# Reading a charged helix and its neighboring loop: a nanobody against a DUF3888 domain

How does a small protein hold on to a surface that carries both signs of charge? The target here is a DUF3888 domain-containing protein from *Paenibacillus*. Its chosen site pairs a helix, where lysines alternate with acids, with a loop that offers a tyrosine, small polar side chains and exposed backbone. A binder has to match charges on the helix without putting like beside like, and still fit the loop closely.

The binder is a nanobody, a single antibody domain that makes contact through three loops, CDR1, CDR2 and CDR3. Every structure and every ranking below is computed; nothing was measured. Residues are numbered sequentially along each chain.

Target sequence: MMITSGQMKDLEKKIDEIYSNKLNYSPEVYPYFVNVTNVQRVNGFRGFHFLICLEVVPTVGPHIPVGKDSLTFDISPVNPNNVKLISWKHLKDPKKADFPPNWMDVINWNF

Starting nanobody: QVQLVESGGGSVQAGGSLRLSCAASGTILSIYAMGWFRQAPGKEREGVAALNLYYDTTYYADSVKGRFTVSLDNAKNTVYLQMNSLKPEDTALYYCAANPRRRRNHLRPEVYQYWGQGTQVTVSA

Co-folded model of the target and the binder:
Amino acid sequence: MMITSGQMKDLEKKIDEIYSNKLNYSPEVYPYFVNVTNVQRVNGFRGFHFLICLEVVPTVGPHIPVGKDSLTFDISPVNPNNVKLISWKHLKDPKKADFPPNWMDVINWNF
Amino acid sequence: QVQLVESGGGSVQAGGSLRLSCAASGTILSIYAMGWFRQAPGKEREGVAALNLYYDTTYYADSVKGRFTVSLDNAKNTVYLQMNSLKPEDTALYYCAANPRRRRNHLRPEVYQYWGQGTQVTVSA
């Protein structure tokens, strides 16, 4: 499956929204840190309706991971812009030990 | 390095309009967000309006929503603040600021690295 630069920016914006209460920086989503874990065609061979599951590791600064998330998108002509997020699952939290001292302000640790 | 030059300040009666300009130069391709701030005597600097250049989104303080509009002219590397229906409480020194980092909270002055010298706006009753 090919993910366009525009689709990557939309994914990045969705991730940014999800992390808005946890981070003091807007995280980045690099293609290397996105894994397609499942693709299902709905309605057989002739359907243009897909469910796509991604695992995403958002990063800040010099590619420091800030979490891991699973997102499932419904790809269909009936959705706005053909894409709808139908589920989200938070898989991993950041740990203080993973951050250099000059990047400790990335995470809102009081939240 | 980013340099910011504000212009367009002045005196106007309540209900009037002004348009502020902020011309940016230097390493401007690295700018993530630009913001307008103001400071009245004896008060803290506060965020007024901001534009995220990466996501093309705008942010406004509640006190200016519906009256002020931030916009960008990419060809001139200039950000504008259109201020309509001005009130005496809008009187302040207005600053343009630029943030080259992916910091959140675009109306918070502490996330901005580059600042202009300010332009005075005075709104008389």

In the starting model, Y32 in CDR1 hydrogen-bonds to target S26. In CDR2, Y54 and Y55 lie over the helix at K9, E12 and K13. CDR3 brings four arginines: R101 and R103 meet Y25, R102 forms a salt bridge with E12 and bonds along the loop, and R104 forms one with D16. This is the first current lead.

## The CDR2 tyrosines and the CDR3 arginines

What happens if Y55F + R103K + R104K trims a hydroxyl from CDR2 and swaps two CDR3 arginines for lysines? The variant ranks worse than the current lead, which stays. K104 keeps the salt bridge with target D16, and K103 still touches Y25. F55 even spreads over more of the helix, reaching E12 and D16 as well as K9 and K13. But Y54 loses its backbone hydrogen bond to K9, and R101 loses its contact with Y25. One possible cost is the missing hydroxyl at 55, in such charged surroundings, though three replacements share the result.

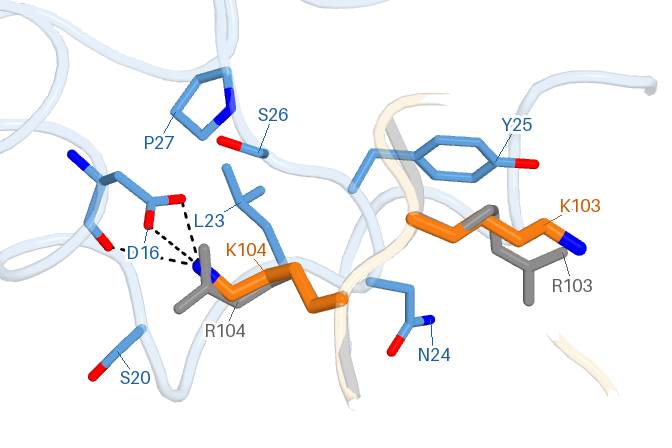
R104K and R103K in close-up, with the old side chains gray, the new ones orange, and target residues D16, S20, L23, N24, Y25, S26 and P27 blue. These views use one predicted model apiece and draw its polar contacts as dashes; the description keeps to bonds found in a majority of the models.

Can a residue of CDR3 that never meets the target still matter? Q113D tests this alone, and it ranks about level with the current lead, so the lead is unchanged. Neither glutamine nor aspartate has a steady target contact here. Elsewhere R102 gains a hydrogen bond to S26, while R101 loses contact with Y25 and R104 with L23. A small effect is what one would expect from a side chain away from the interface.

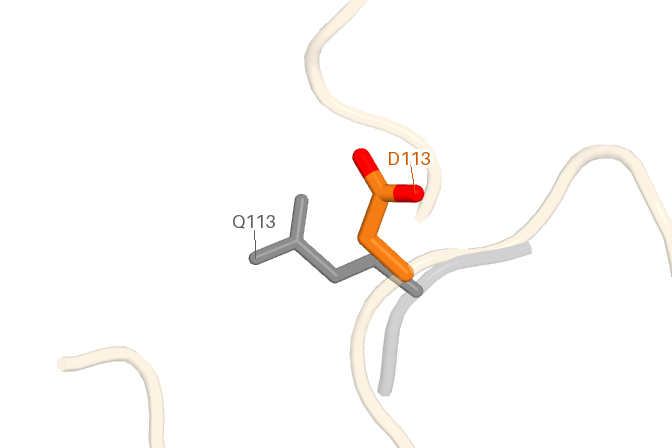
Q113D in close-up, where no target residue is close enough to be drawn.

Suppose CDR2 gains a positive charge through T57R, combined with Y55F and R103S. Does the extra charge help? The variant scores below the current lead and is set aside. Before the change, Y55 lies against target K9 and K13, T57 only grazes K13, and R103 meets Y25. The model gives no trustworthy placement for the new side chains, so their contacts can't be compared. Arginine at 57 would probably be repelled by nearby K13, but the variant doesn't separate that from the other two replacements.

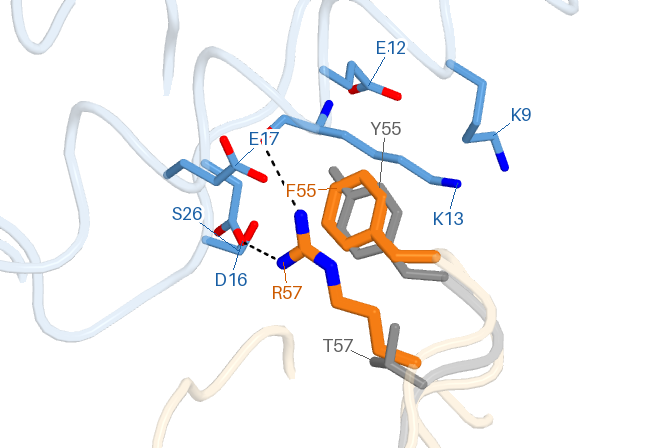
Y55F and T57R in close-up, with target residues K9, E12, K13, D16, E17 and S26.

How much rests on the CDR3 arginines? R102S + R103S + R104S replaces three of them with small, neutral serines. The predicted loss is large, and the current lead stands. R102 had bridged to target E12 and bonded to the backbone of S26 and P27; R104 had bridged to D16 and lain among S20, L23, N24 and Y25; R103 had touched Y25. No reliable pose shows what the serines do instead. The likely reason is charge: serine can't form a salt bridge with either acid.

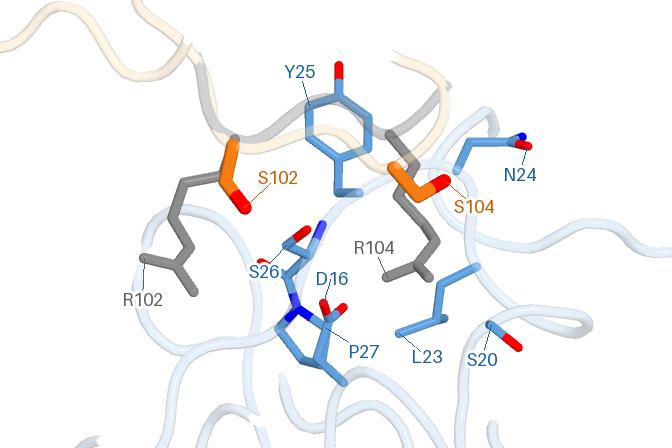
R104S and R102S in close-up, laid onto the earlier design's pose, with target residues D16, S20, L23, N24, Y25, S26 and P27.

## Position 54, then CDR1 and the D16 corner

Would a larger aromatic ring serve better at CDR2 position 54? Y54W, made alone, ranks lower than the current lead and is not kept. Y54 rests on target K9 and E12, hydrogen-bonds to E12, and adds a backbone hydrogen bond to K9. The model is unsure where W54 goes, so which of these contacts survive is unknown. Tryptophan's extra bulk may simply fit less well, and this time no other replacement shares the blame.

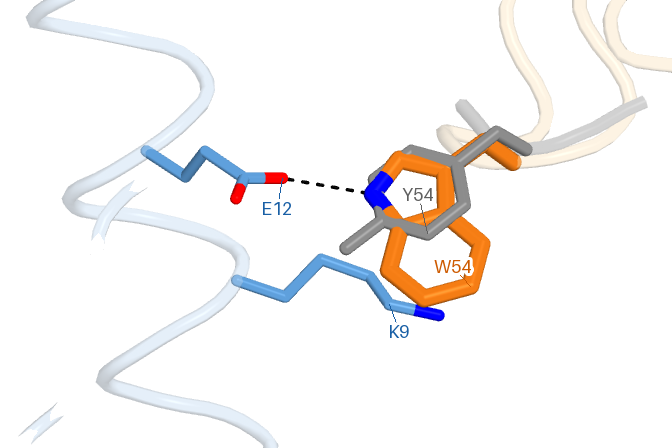
Y54W in close-up, with target residues K9 and E12.

What if the larger ring goes into CDR1 instead? Y32W + N99V + R104K does this, while also changing two CDR3 residues. This variant ranks better and becomes the current lead. W32 gives up the hydrogen bond to target S26 but lies against that residue. K104 keeps the salt bridge with D16, adds a hydrogen bond to its backbone, and reaches S26 as well. Position 99 has no steady target contact before or after. Lysine probably suits 104 because it keeps the positive charge facing D16, but the gain belongs to the three together.

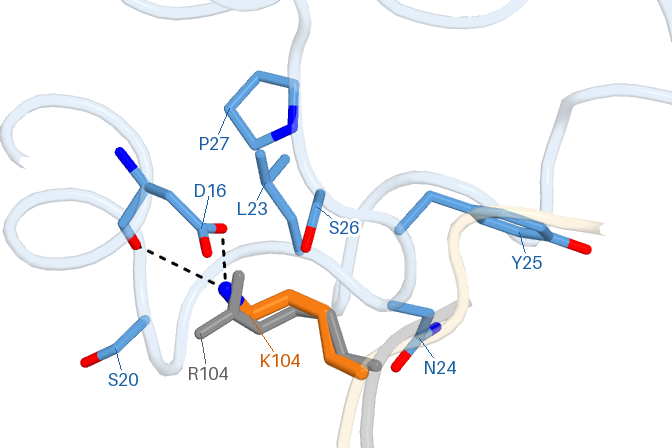
R104K in close-up, with target residues D16, S20, L23, N24, Y25, S26 and P27.

Is a positive charge at CDR3 position 102 enough, whichever residue carries it? Y54H + Y55F + R102K asks this while altering both CDR2 tyrosines. It ranks far worse, so the lead keeps all three original residues. R102 bridges to target E12 and hydrogen-bonds to the backbone of S26 and P27, while Y54 and Y55 cover K9, E12 and K13. The replacements have no dependable placement. Lysine keeps the charge but can form fewer hydrogen bonds than arginine, which may matter here; the changes at 54 and 55 could matter just as much.

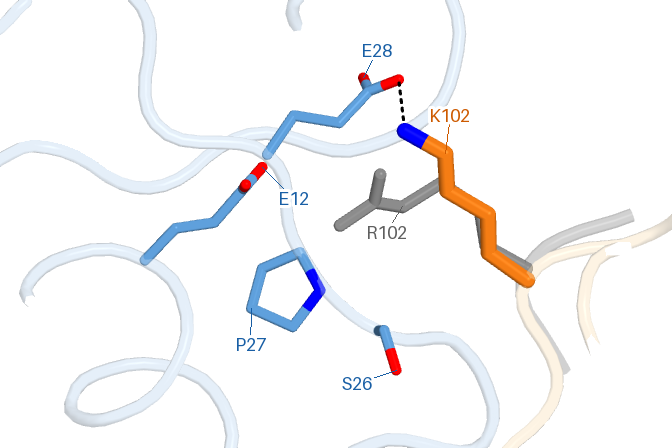
R102K in close-up, with target residues E12, S26, P27 and E28.

## Charge on CDR2, and the middle of CDR3

Can CDR2 match the helix's charges more directly? Y54R + T57D + R101K sets an arginine near target E12 and an aspartate near K13. The variant ranks about the same as the current lead, which is retained. Both salt bridges form in the model, and R54 keeps the backbone hydrogen bond to K9. Yet K101 loses R101's hydrogen bond to Y25, and K104 loses its bond to the D16 backbone and its contact with S20. The new charge pairs may be offset by these losses.

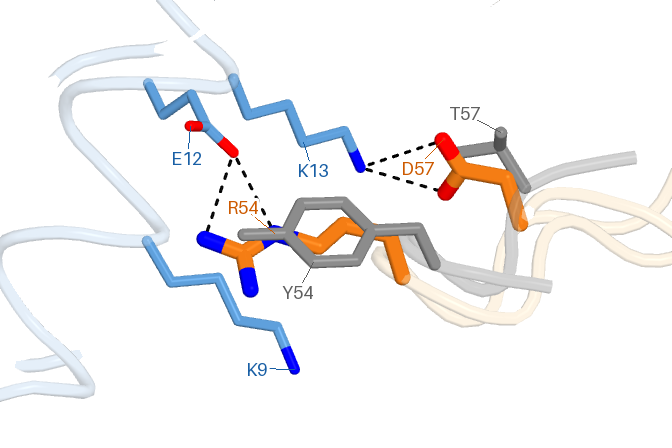
Y54R and T57D in close-up, with target residues K9, E12 and K13.

Should CDR1 return to tyrosine, with another tyrosine placed in CDR3? L29D + W32Y + R103Y ranks below the current lead and goes no further. Y32 recovers the hydrogen bond to target S26 but loses tryptophan's contact with it. Y103 still lies against Y25, as R103 did, while R101 loses its hydrogen bond to Y25. Position 29 has no steady target contact either way. The regained hydrogen bond evidently doesn't make up for the rest, though the contacts don't show which replacement costs most.

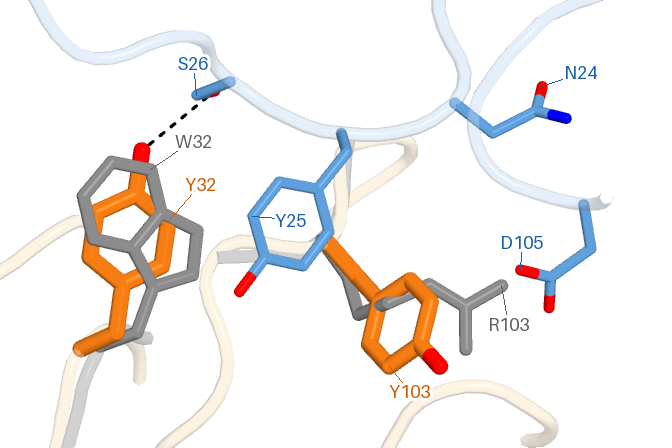
R103Y and W32Y in close-up, with target residues N24, Y25, S26 and D105.

Does position 103 need a charge at all? R103M answers in isolation: a predicted gain, and a new current lead. Arginine had lain against target Y25; methionine makes only light contact with N24 and Y25. Around it, R102 gains contact with Y25 and S26, while R101 loses its hydrogen bond to Y25. Arginine had no acidic partner at 103, so losing its charge probably costs little. Why the ranking actually improves is less clear from the contacts.

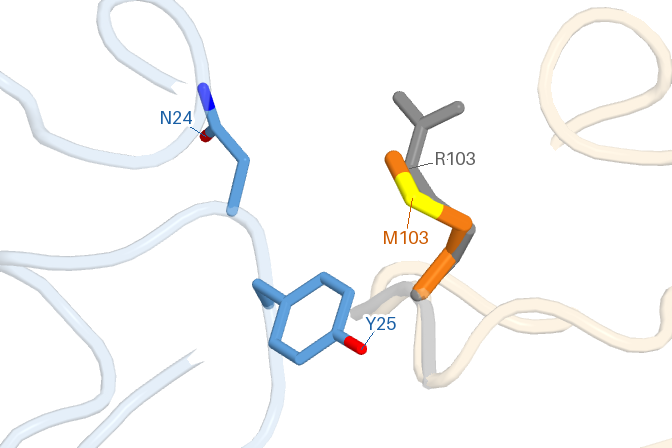
R103M in close-up, with target residues N24 and Y25.

Could bulky or greasy side chains replace the arginines at 101 and 102? W32H + R101L + R102W puts the idea to the test, with a smaller ring in CDR1. It scores far below the current lead, which remains in place. R102 had been bridging to target E12 and bonding along S26 and P27, W32 had been resting on S26, and R101 had only light contact with Y25, W103 and V106. The new arrangement can't be read with confidence. A neutral tryptophan at 102 can't replace the salt bridge to E12, a likely part of the loss.

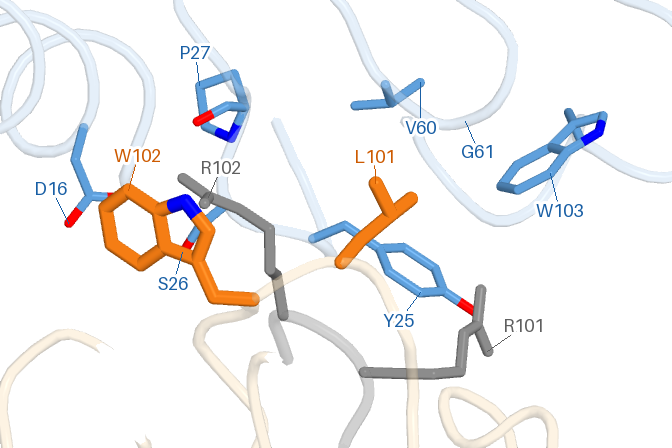
R102W and R101L in close-up, with target residues D16, Y25, S26, P27, V60, G61 and W103.

## The K13 and D16 pairings

What does an acid at CDR2 position 57 do when Y54 stays? T57D returns here with L29F and N105G. The variant ranks higher than its parent and is the new current lead. D57 forms a salt bridge with target K13, where threonine had only brushed past. Positions 29 and 105 have no steady target contact before or after, and K104 loses its hydrogen bond to the D16 backbone. Opposite charges at 57 and K13 offer a sensible explanation, but the other two replacements may contribute through the binder itself.

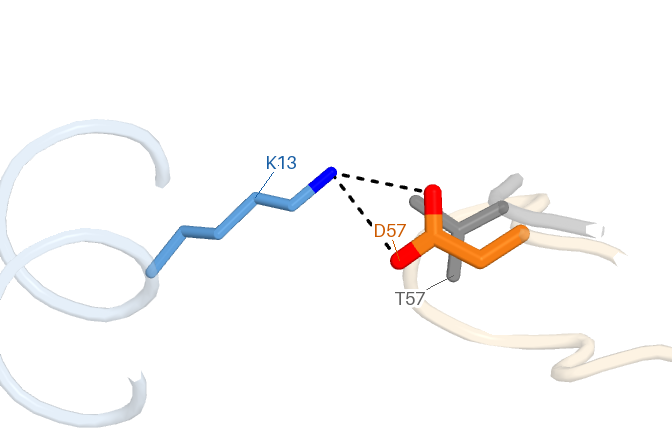
T57D in close-up, with target residue K13.

Can the interface spare side chains on both flanks? Y55N + R101N + K104G shortens one in CDR2 and one in CDR3, and removes a third entirely. It ranks far worse, leaving the lead as it was. Y55 had lain across target K9 and K13, R101 against W103, and K104 had held D16 while touching N24, Y25 and S26. The variant's own pose is too uncertain to interpret. Glycine has no side chain to pair with D16, which probably hurts, alongside whatever the other two cost.

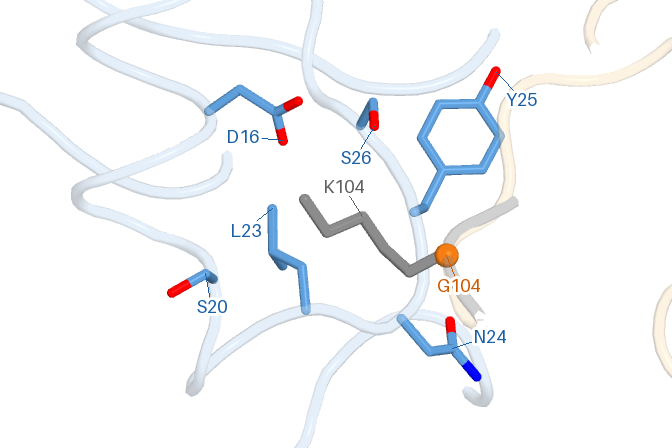
K104G in close-up, laid onto the earlier design's pose, with target residues D16, S20, L23, N24, Y25 and S26.

Would histidine do at 104, where it can still hydrogen-bond? Y55L + D57T + K104H tries it, while returning position 57 to threonine. The result is a large predicted loss, and the variant is dropped. H104 actually touches more of the target, hydrogen-bonding to D16 and to the backbone of D16, L23 and Y25. But the salt bridge to D16 is gone, as are D57's with K13 and R102's with E12. L55 shifts from K9 toward D16. Histidine is mostly neutral near neutral pH, so more contacts may not repay the lost charge pairs.

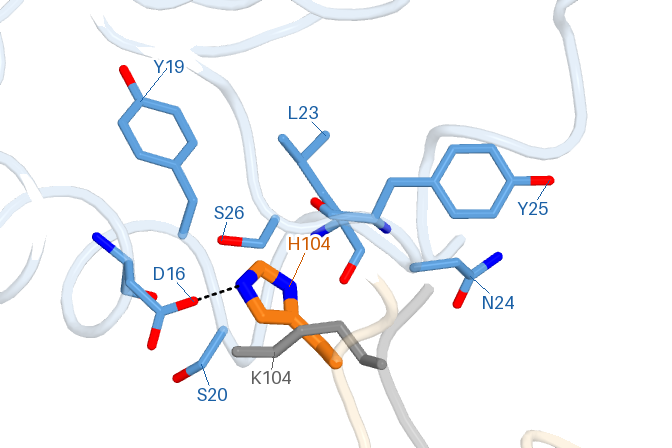
K104H in close-up, with target residues D16, Y19, S20, L23, N24, Y25 and S26.

## Facing E12, Y25 and W103

What if the charge near target E12 is reversed? Y54D + R101Y + R102N puts an acid in CDR2 and takes two positive charges out of CDR3. It falls far below the current lead, which carries on. Y54 had hydrogen-bonded to E12, R102 had bridged to it, and R101 had lain against W103. No clear placement emerges for the replacements. An aspartate close to E12 would probably be repelled, and asparagine can't restore the lost positive charge; the share due to R101Y is unknown.

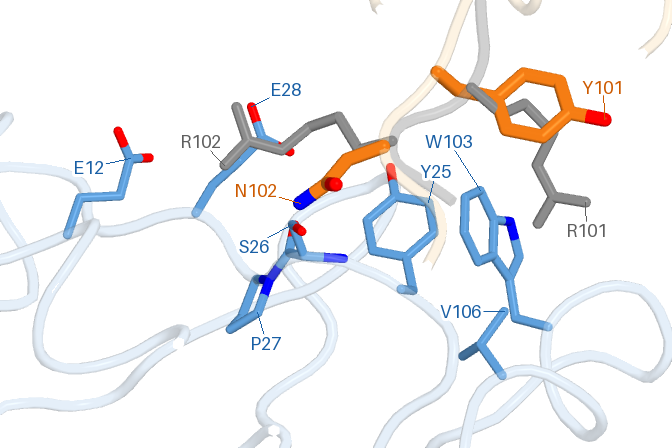
R102N and R101Y in close-up, laid onto the earlier design's pose, with target residues E12, Y25, S26, P27, E28, W103 and V106.

Is phenylalanine enough in CDR1, with leucine at 101 and arginine back at 103? W32F + R101L + M103R ranks far worse, so none of the three is adopted. F32 still rests on target S26, so that contact doesn't explain the drop. L101 gives up W103 for a faint touch on Y25. R103 lies against Y25 again, while R102 loses its own contact there. Undoing M103, a replacement that helped by itself, is a likely part of the loss, but the contacts don't account for its full size.

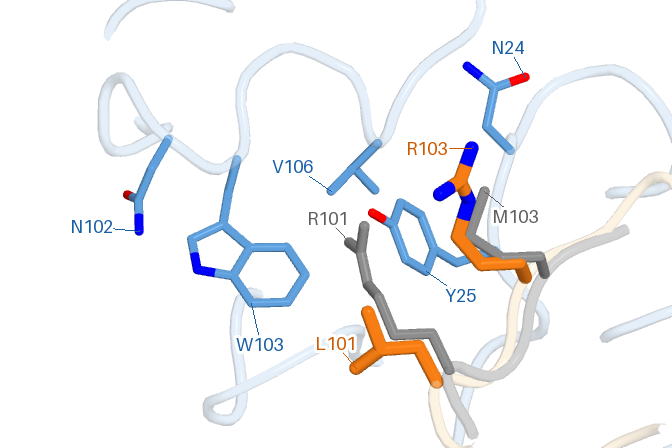
R101L and M103R in close-up, with target residues N24, Y25, N102, W103 and V106.

Do both CDR2 tyrosines need to be tyrosines? Y54H + Y55M + R101S changes the pair and shortens R101 too. Again the variant ranks far worse, and the current lead holds. The tyrosines had covered target K9, E12 and K13, with Y54 hydrogen-bonding to E12, and R101 had lain against W103. The new side chains have no settled positions in the model. Serine is probably too small to cover W103 as arginine does, but the two tyrosine changes can't be separated from it.

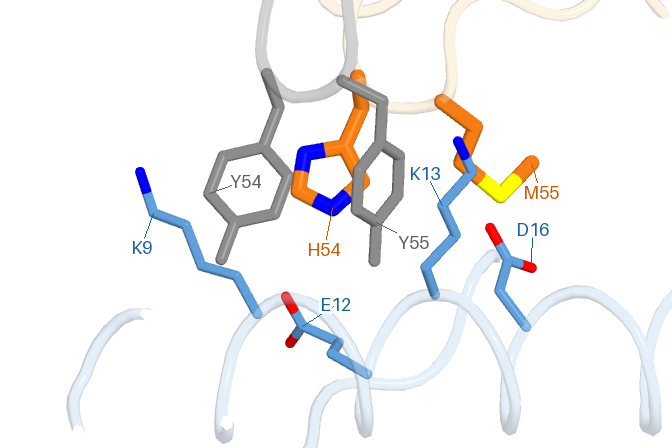
Y55M and Y54H in close-up, with target residues K9, E12, K13 and D16.

The overall best is therefore the lead that brought in L29F + T57D + N105G, on top of Y32W, N99V, R104K and R103M. It ranks far better than the starting design, and its predicted interface carries moderate confidence.

Final nanobody: QVQLVESGGGSVQAGGSLRLSCAASGTIFSIWAMGWFRQAPGKEREGVAALNLYYDDTYYADSVKGRFTVSLDNAKNTVYLQMNSLKPEDTALYYCAAVPRRMKGHLRPEVYQYWGQGTQVTVSA

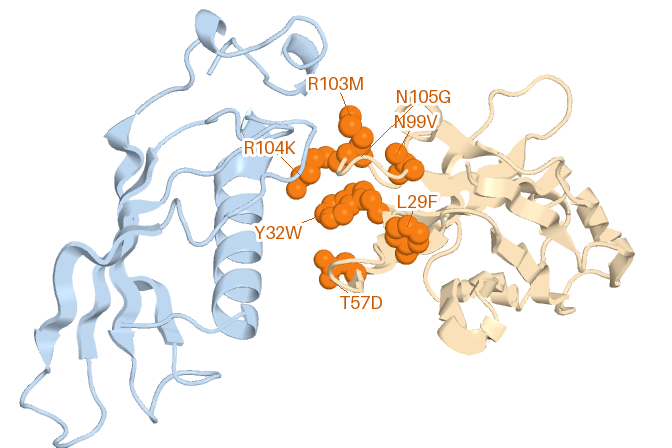
The whole final complex, with the target pale blue, the binder pale orange, and the side chains that differ from the start shown as orange spheres.

## What this target wants from a binder

The predictions favor matching the helix charge by charge. At 104, a positive side chain facing target D16 looks important: lysine is in the best design, while serine, glycine and histidine all appear in variants that rank far worse. At 102, keep arginine, which joins a salt bridge to E12 with hydrogen bonds along S26 and P27. Serine, lysine, tryptophan and asparagine all accompany large losses there, though never alone. At 57, an acid suits K13; it accompanies one gain and one even result, while arginine and a return to threonine accompany losses.

Keep tyrosine at 54, where tryptophan alone ranks worse. Arginine there is tolerated in one combination, while histidine and aspartate come with large losses. Tyrosine is also the safer choice at 55, since phenylalanine, asparagine, leucine and methionine all appear only in losing variants, but none was tested by itself.

In CDR1, tryptophan at 32 is favored for resting on S26, with the caution that its rivals always came with other changes. At 103, methionine has the clearest support, because it helps alone and no acid there calls for a charge. At 101, arginine remains the cautious choice: lysine roughly holds level in combination, while leucine, asparagine, tyrosine and serine all accompany large losses.

Avoid placing like charges together, removing the partners of E12 and D16, or judging a variant by how many contacts it makes. Changes at 29, 99 and 105 travel with gains but never touch the target steadily, so their value remains open.